# A helical minibinder against a YpoC-like protein

The target was a YpoC-like domain-containing protein from the Bacillaceae, and the sequence used may represent a single domain of it.

Target sequence: MMGGCIIAVPEELLTPFFFPDESMEWKEEYSSGYFPEITFIHEAAHYAGLNSMKPWEHREDAIPSLLAAWGDTISSLRNHFKERKPHETKMGMKQATGLFLQYLFWTNGNPVCFPLAKIEKLPGKPVNVHERLSFILSRPTLYHSFIQLEELMKEQEKQYAKLKLSQ

The site was largely helical, with adjoining loops, and it mixed aromatic, aliphatic and charged side chains. The binder was a 79-residue miniprotein that faced it with its first and second helices.

Starting binder: GGELEALREETEKLFEEAYELLGDFSIESDDEAAFERLKARANRLWDRLKYGEATIEVFEEIKAKAKELIAELKARLAQ

This is the structural model for those sequences.
């Protein structure tokens, strides 16, 4: 594997939940494919002015890999809850929440952007999504948060279907 | 007021317990139909609490139904 470097998390992505150290690893291989499982890597490249794929501009190409990563993450997360592994559960919820945010924004044609109030401008979104995400971010290891996250994803899949029909 | 908000907070703590028991049920049981039914019941009550009519009468009703849900989950887990 090529060596990576540490880059500062762009201002648009600064949030303690995802980046408590305000830094992330960049590798040149990220510039030439879709890596939704590497949380916000495409947004980070975009906001930092690096050359990379822009999945929100190529939704039909990018969404299948995102949904595959979602399926793997949810399956693993169910195992972590079943085995009562709180550290793995917290990491899995961080991963799954990142995948949901990418899905929410990319299906609306936008890169992920914080603060979460930015969600209110998206035309296709779940009802009360900002409050529901705030609950998840504040209590990420509760089983209730996992249930809410799964419901949000199901709702956004319906929203994406509606968005495609209006095009 | 203050009384309504206190009742909502008290009731929300019951949902924390209910969802933890629901998680325990999902681990210990292979009954997926029961799991989905109990989950849907919890979700409907939670949505009513957070986004529905905000009155003492409604919150007391939700609190009572949350306690019934908790009792059912505990009974199933005891078997």
């Amino acid at each position: 594997m090529m060596g990576g470097c540490i880059i500062a998390v762009p201002e648009e992505l600064l949030t303690p939940f995802f980046f408590p150290d305000e830094s992330m690893e960049w590798k040149e291989e990220y510039s030439s494919g879709y890596f939704p499982e590497i949380t916000f890597i495409h947004e980070a490249a975009h906001y930092a002015g690096l050359n990379s794929m822009k999945p929100w501009e190529h939704r039909e190409d990018a969404i299948p890999s995102l949904l595959a990563a979602w399926g793997d993450t949810i399956s693993s997360l169910r195992n972590h809850f079943k085995e009562r592994k709180p550290h793995e559960t917290k990491m899995g919820m961080k991963q799954a929440t990142g995948l949901f945010l990418q899905y929410l924004f990319w299906t609306n044609g936008n890169p992920v952007c914080f603060p979460l109030a930015k969600i209110e401008k998206l035309p296709g979104k779940p009802v009360n999504v900002h409050e529901r995400l705030s609950f998840i971010l504040s209590r990420p290891t509760l089983y209730h948060s996992f249930i809410q996250l799964e419901e949000l994803m199901k709702e956004q899949e319906k929203q994406y279907a509606k968005l495609k029909l209006s095009q | 007021g203050g009384e309504l908000e206190a009742l909502r907070e008290e009731t929300e703590k019951l949902f924390e317990e209910a969802y933890e028991l629901l998680g325990d049920f999902s681990i210990e049981s292979d009954d997926e139909a029961a799991f989905e039914r109990l989950k849907a019941r919890a979700n409907r009550l939670w949505d009513r609490l957070k986004y529905g009519e905000a009155t003492i009468e409604v919150f007391e009703e939700i609190k009572a139904k949350a306690k019934e849900l908790i009792a059912e989950l505990k009974a199933r887990l005891a078997q």

Every structure and binding effect described here was computed, and none was measured. Each design added mutations to the baseline, the best binder up to that point, and was compared with it.

## The first helix and its surroundings

The binder's Tyr19, on the first helix, packed against the target's His144 and Ile147. With the mutation Y19S, the design was predicted to bind far worse, and no reliable model of the complex emerged. Serine keeps a hydroxyl but has no ring, so it probably could not cover those target side chains.

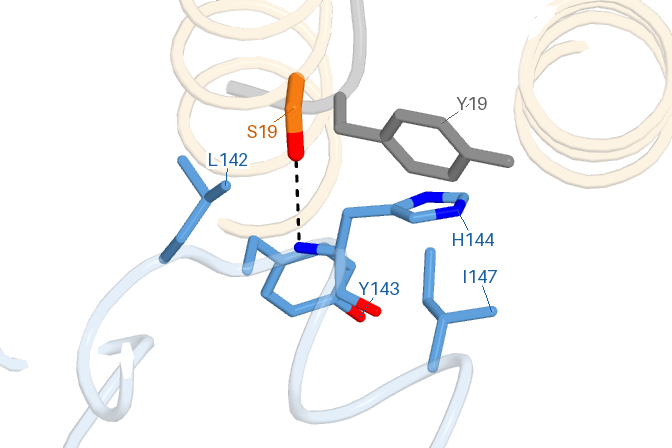
Y19S near the target's Leu142, Tyr143, His144 and Ile147, with the old side chain in gray, the new one in orange and target residues in blue. In every panel, a dashed line is a polar contact in that particular model; some don't hold up in repeat predictions, and the text doesn't count them.

The next design combined Y19V with E16N, which replaced a binder glutamate that formed a salt bridge with the target's Arg139. It was far inferior by the score, and its placement on the target was uncertain. Valine is hydrophobic but much shorter than tyrosine, and asparagine has no charge to offer an arginine. Either loss could have been responsible.

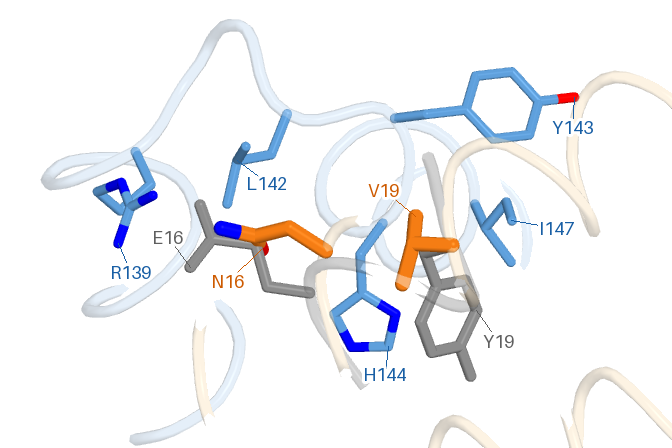
Y19V and E16N, with the target's Arg139, Leu142, Tyr143, His144 and Ile147.

E16W altered the same salt bridge, while F35H changed a phenylalanine on the binder's second helix that rested on the target's Tyr143. Together they were expected to hurt badly. The new His35 hydrogen-bonded to the target's Tyr143, but Trp16 only grazed its Arg139, and the binder's Trp46 lost its packing on the target's Phe135. The hydrogen bond apparently did not compensate, although the effects of the two mutations could not be separated.

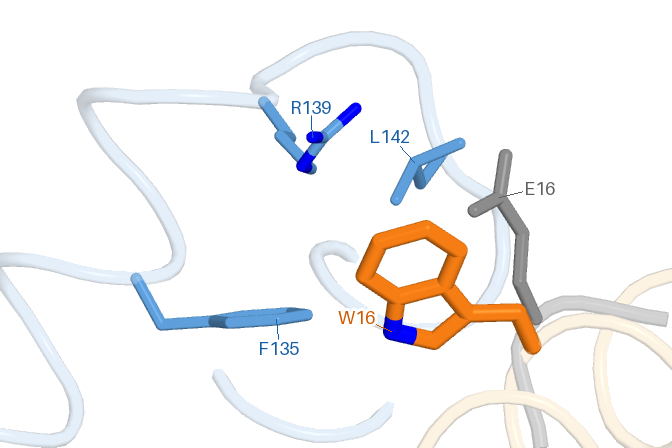
E16W beside the target's Phe135, Arg139 and Leu142.

## The second helix and the loop beyond it

The binder's Thr55 lay in a loop and had no lasting contact with the target. T55S left predicted binding essentially unchanged and was not kept. Serine made no steady contact either, so removing a methyl group here probably went unfelt at the interface.

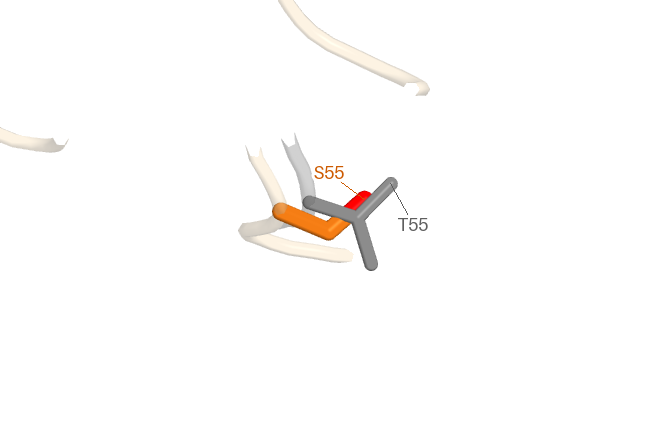
T55S, with no target residue close enough to be drawn.

R48G and Y51F were made together on the second helix. The binder's Arg48 had no steady partner on the target, whereas its Tyr51 packed against the target's Asn128 and Glu131. This design was predicted to bind better and became the baseline, carrying both mutations forward.

Gly48 likewise had no steady target contact. Phe51 kept the tyrosine's contacts and also packed on the target's Arg132, while the binder's Asn43 gained a hydrogen bond to the target's Gln148. Without its hydroxyl, the ring may have settled more easily against the hydrocarbon portions of the target's polar side chains, but the gain could not be assigned to either mutation alone.

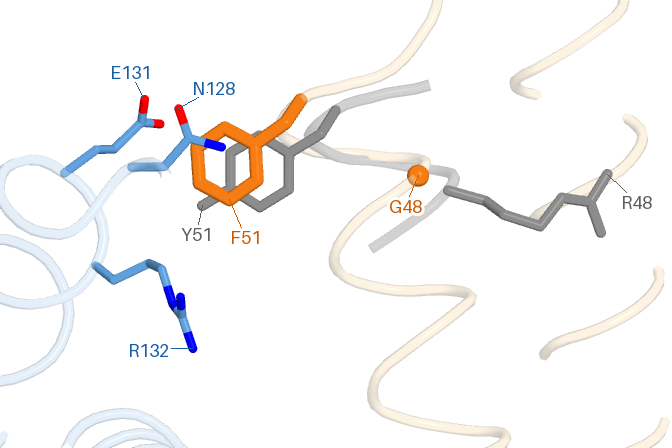
Y51F and R48G, with the target's Asn128, Glu131 and Arg132.

## Polar contacts on both helices

N43R replaced the asparagine now bonded to the target's Gln148, and D24N neutralized a first-helix aspartate paired with the target's Arg84. The result was far inferior by the score. The binder's Asn24 hardly reached Arg84. Its Arg43 formed salt bridges with the target's Glu151 and Glu155, but also brought positive charge close to the target's Arg132, on which the binder's Phe51 no longer packed. The new ion pairs seemed not to make up for the repulsion and the lost contacts.

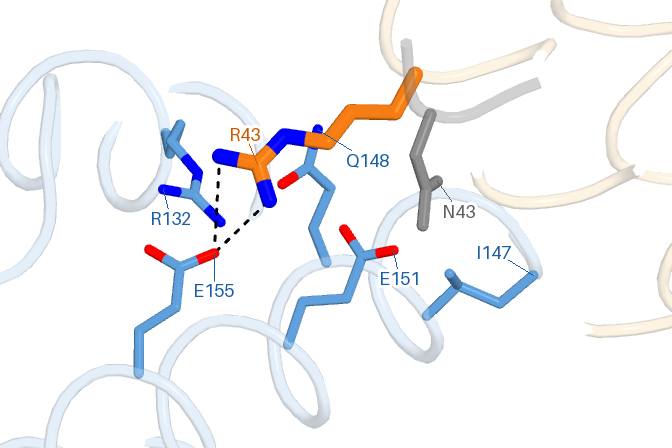
N43R among the target's Arg132, Ile147, Gln148, Glu151 and Glu155.

E16Y changed only the glutamate paired with the target's Arg139, and it was expected to hurt severely. The tyrosine still engaged that arginine through a hydrogen bond, and it packed on the target's Phe135. Such respectable contacts suggested that the missing ingredient was the negative charge, though the ring's bulk may also have interfered.

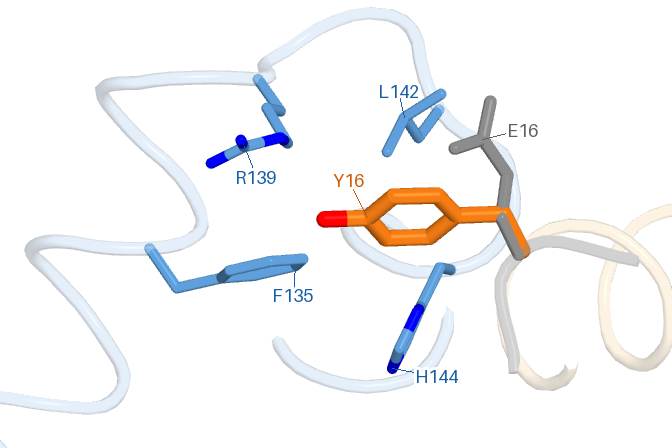
E16Y with the target's Phe135, Arg139, Leu142 and His144.

Phenylalanine was introduced at two positions by L22F and N43F. The binder's Leu22 had only brushed the target's Tyr143, while its Asn43 held the hydrogen bond to the target's Gln148. The design was predicted to bind much worse and yielded no trustworthy binding geometry. A phenyl ring cannot replace an amide's hydrogen bond, and either ring might have crowded its neighbours.

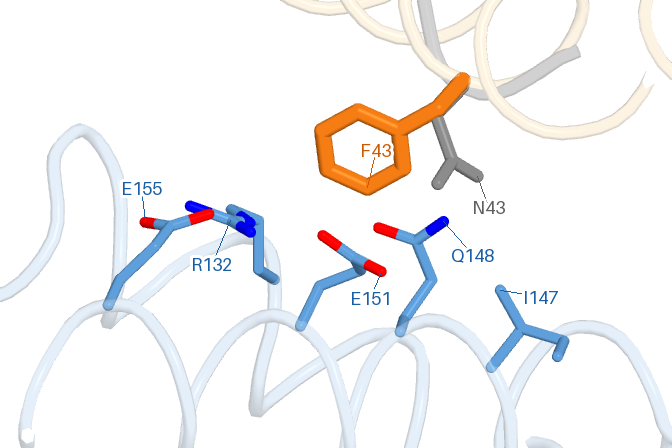
N43F laid onto the earlier design's pose, near the target's Arg132, Ile147, Gln148, Glu151 and Glu155.

## The aromatic positions and their neighbours

F51Y restored the hydroxyl to the ring lying on the target's Asn128, Glu131 and Arg132. It came with E9K, at a first-helix position without steady target contact. By the score, this design was plainly inferior. The binder's Lys9 found no regular partner, its Tyr51 lost the target's Arg132, and the hydrogen bond from its Asn43 to the target's Gln148 disappeared.

The very contacts gained earlier had thus been lost while Gly48 remained. That pointed toward phenylalanine as their source, although the charge reversal at position 9 may have contributed to the decline.

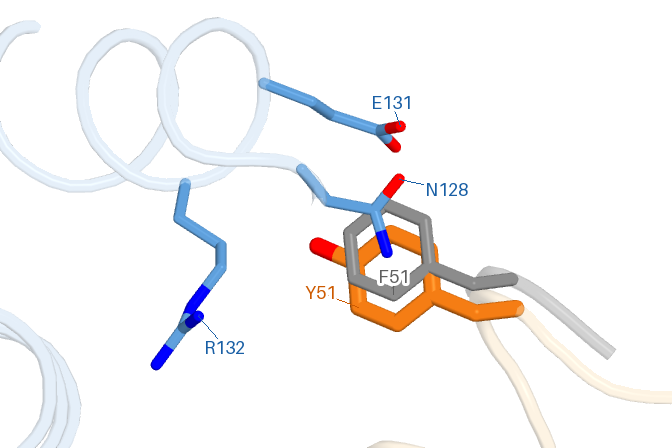
F51Y against the target's Asn128, Glu131 and Arg132.

F51N, made alone, exchanged the same ring for a small amide. The design was predicted to bind far worse, and the model could not settle on a bound arrangement. Although the target residues here were polar, they appeared to need a broad nonpolar face more than a hydrogen-bonding partner.

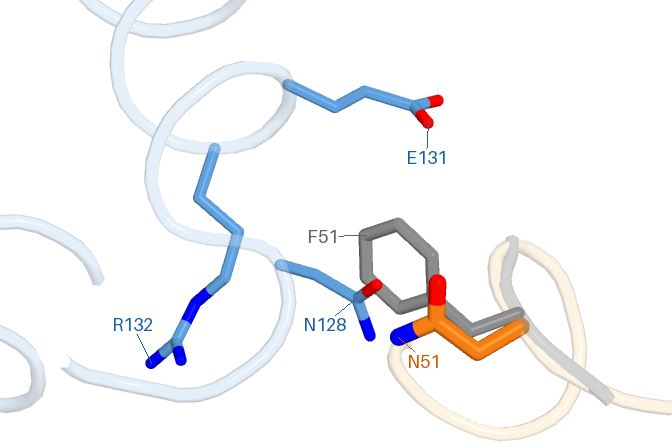
F51N laid onto the earlier design's pose, beside the target's Asn128, Glu131 and Arg132.

In the baseline, the binder's Lys39 packed on the target's Ile147 and formed a salt bridge with its Glu151, while lying near the like charge of its Lys154. K39R was paired with L22A, which shortened the leucine at the edge of the target's Tyr143. The combination was expected to hurt greatly, and no dependable complex was obtained. Arginine preserves the charge but has a broader tip, and alanine might have weakened the binder's own packing. No contacts were available to test either explanation.

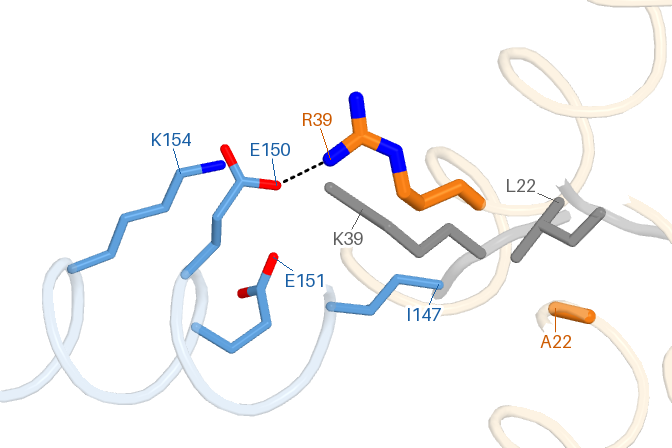
K39R and L22A, with the target's Ile147, Glu150, Glu151 and Lys154.

Y19W enlarged the ring on the target's His144 and Ile147, and F51Y again added a hydroxyl to the ring by its Asn128, Glu131 and Arg132. This design proved far inferior by the score, with no well-defined position on the target. The earlier design containing F51Y had suffered less, which hinted that tryptophan fitted poorly at position 19, though it was never tried alone.

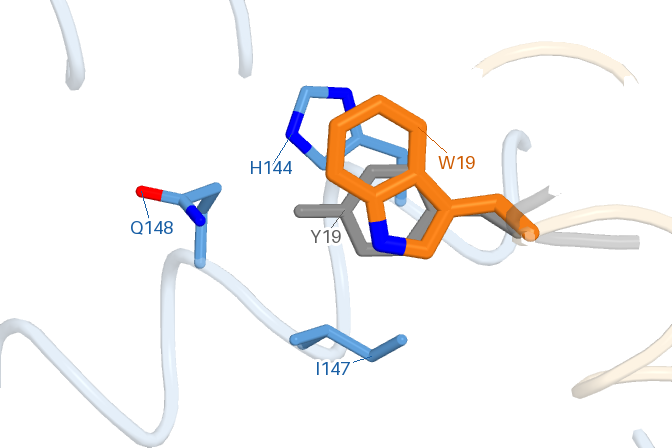
Y19W near the target's His144, Ile147 and Gln148.

Y19N and W46T replaced aromatic residues on both binder helices: the tyrosine on the target's His144 and Ile147, and the tryptophan on its Phe135 and His144. Much worse binding was predicted, and the complex could not be modelled with confidence. Small polar side chains presumably left the surface around the target's His144 uncovered, but the share of each mutation was unknown.

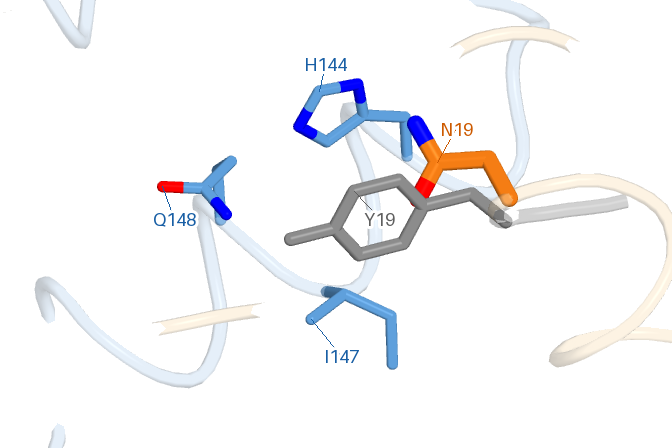
Y19N laid onto the earlier design's pose, with the target's His144, Ile147 and Gln148.

N43T shortened the reach of the binder residue bonded to the target's Gln148, while F51H put a smaller, polar ring against the target's Asn128, Glu131 and Arg132. The pair was expected to hurt substantially. The binder's Thr43 lost its hydrogen bond and merely skimmed the target's Ile147. Its His51 packed on and hydrogen-bonded to the target's Asn128, but gave up the rest of that patch. Both losses may have mattered.

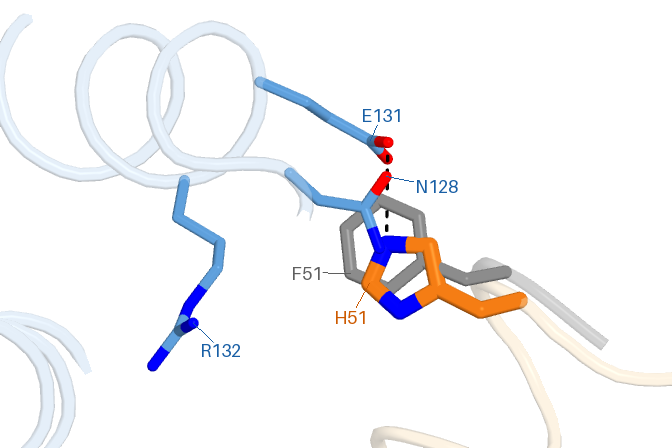
F51H beside the target's Asn128, Glu131 and Arg132.

## The first helix opposite the target's Tyr143 and His144

Y19R placed a long, charged side chain where tyrosine had covered the target's His144 and Ile147. The design was predicted to bind far worse, and its docking was unreliable. Length alone was evidently insufficient, and a charge would be costly to bury against isoleucine. Taken with the other substitutions here, this suggested a need for a ring of about tyrosine's size.

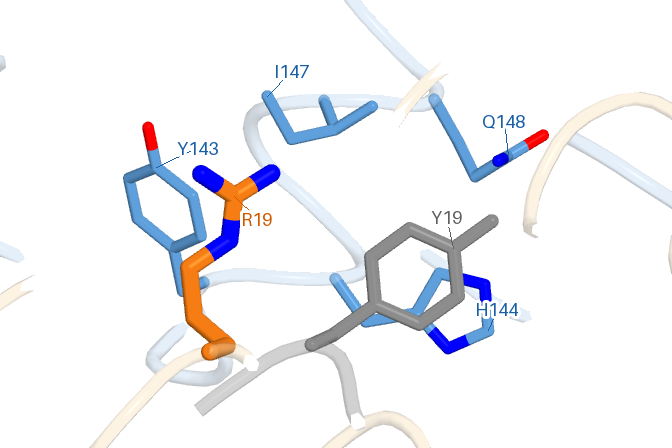
Y19R laid onto the earlier design's pose, near the target's Tyr143, His144, Ile147 and Gln148.

One helical turn along, the binder's Gly23 made only glancing contact with the target's Tyr143. The G23L design was superior by the score and became the baseline. Leucine packed against the target's Phe81, Lys82 and Tyr143, apparently filling space that glycine had left open. Its greater helix propensity may also have steadied the binder.

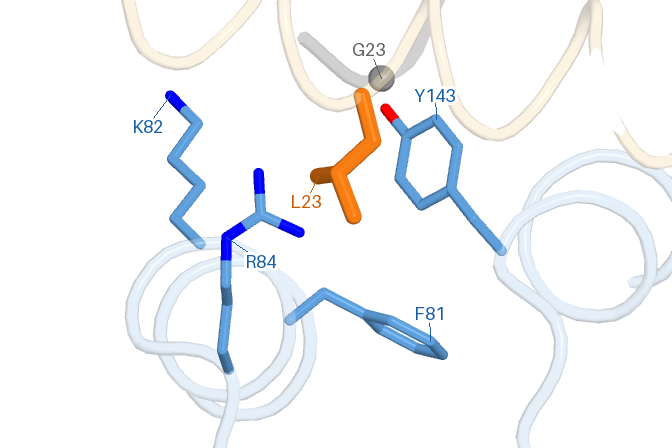
G23L among the target's Phe81, Lys82, Arg84 and Tyr143.

## The interface as a whole

The best design overall carried G23L, R48G and Y51F. It was predicted to bind far better than the starting binder, and its interface was modelled with confidence.

Final binder: GGELEALREETEKLFEEAYELLLDFSIESDDEAAFERLKARANRLWDGLKFGEATIEVFEEIKAKAKELIAELKARLAQ

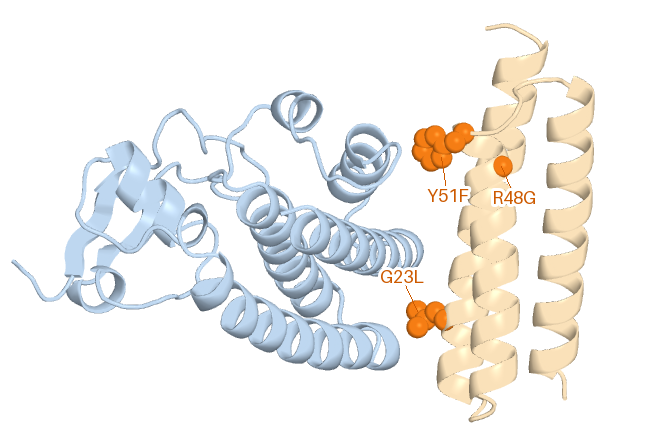
The final complex, with the target in pale blue, the binder in pale orange and the side chains that differ from the start as orange spheres.

On the binder's first helix, the predictions favored Tyr19 against the target's His144 and Ile147, and an aliphatic Leu23 against its Phe81, Lys82 and Tyr143. Acidic side chains flanked this packing: the binder's Glu16 paired with the target's Arg139 and lay on its Leu142, while the binder's Asp24 paired with the target's Arg84. The binder's Ile27, never varied, added packing on the target's Lys82.

On the second helix, they favored a nonpolar Phe51 across the target's Asn128, Glu131 and Arg132, and a neutral Asn43 bonded to its Gln148. The binder's Trp46 covered the target's Phe135 and His144, and its Lys39 rested on the target's Ile147. The evidence for positions 24, 39, 43 and 46 was less direct, because they were mutated only in combination.

The predictions argued against replacing the binder's Tyr19 with a small or charged residue, removing the negative charge at position 16, or making position 51 more polar. New hydrogen bonds and salt bridges did not rescue designs that had surrendered existing contacts. What the predictions favored was well-fitted hydrophobic packing, with the acidic partners of the target's arginines left in place.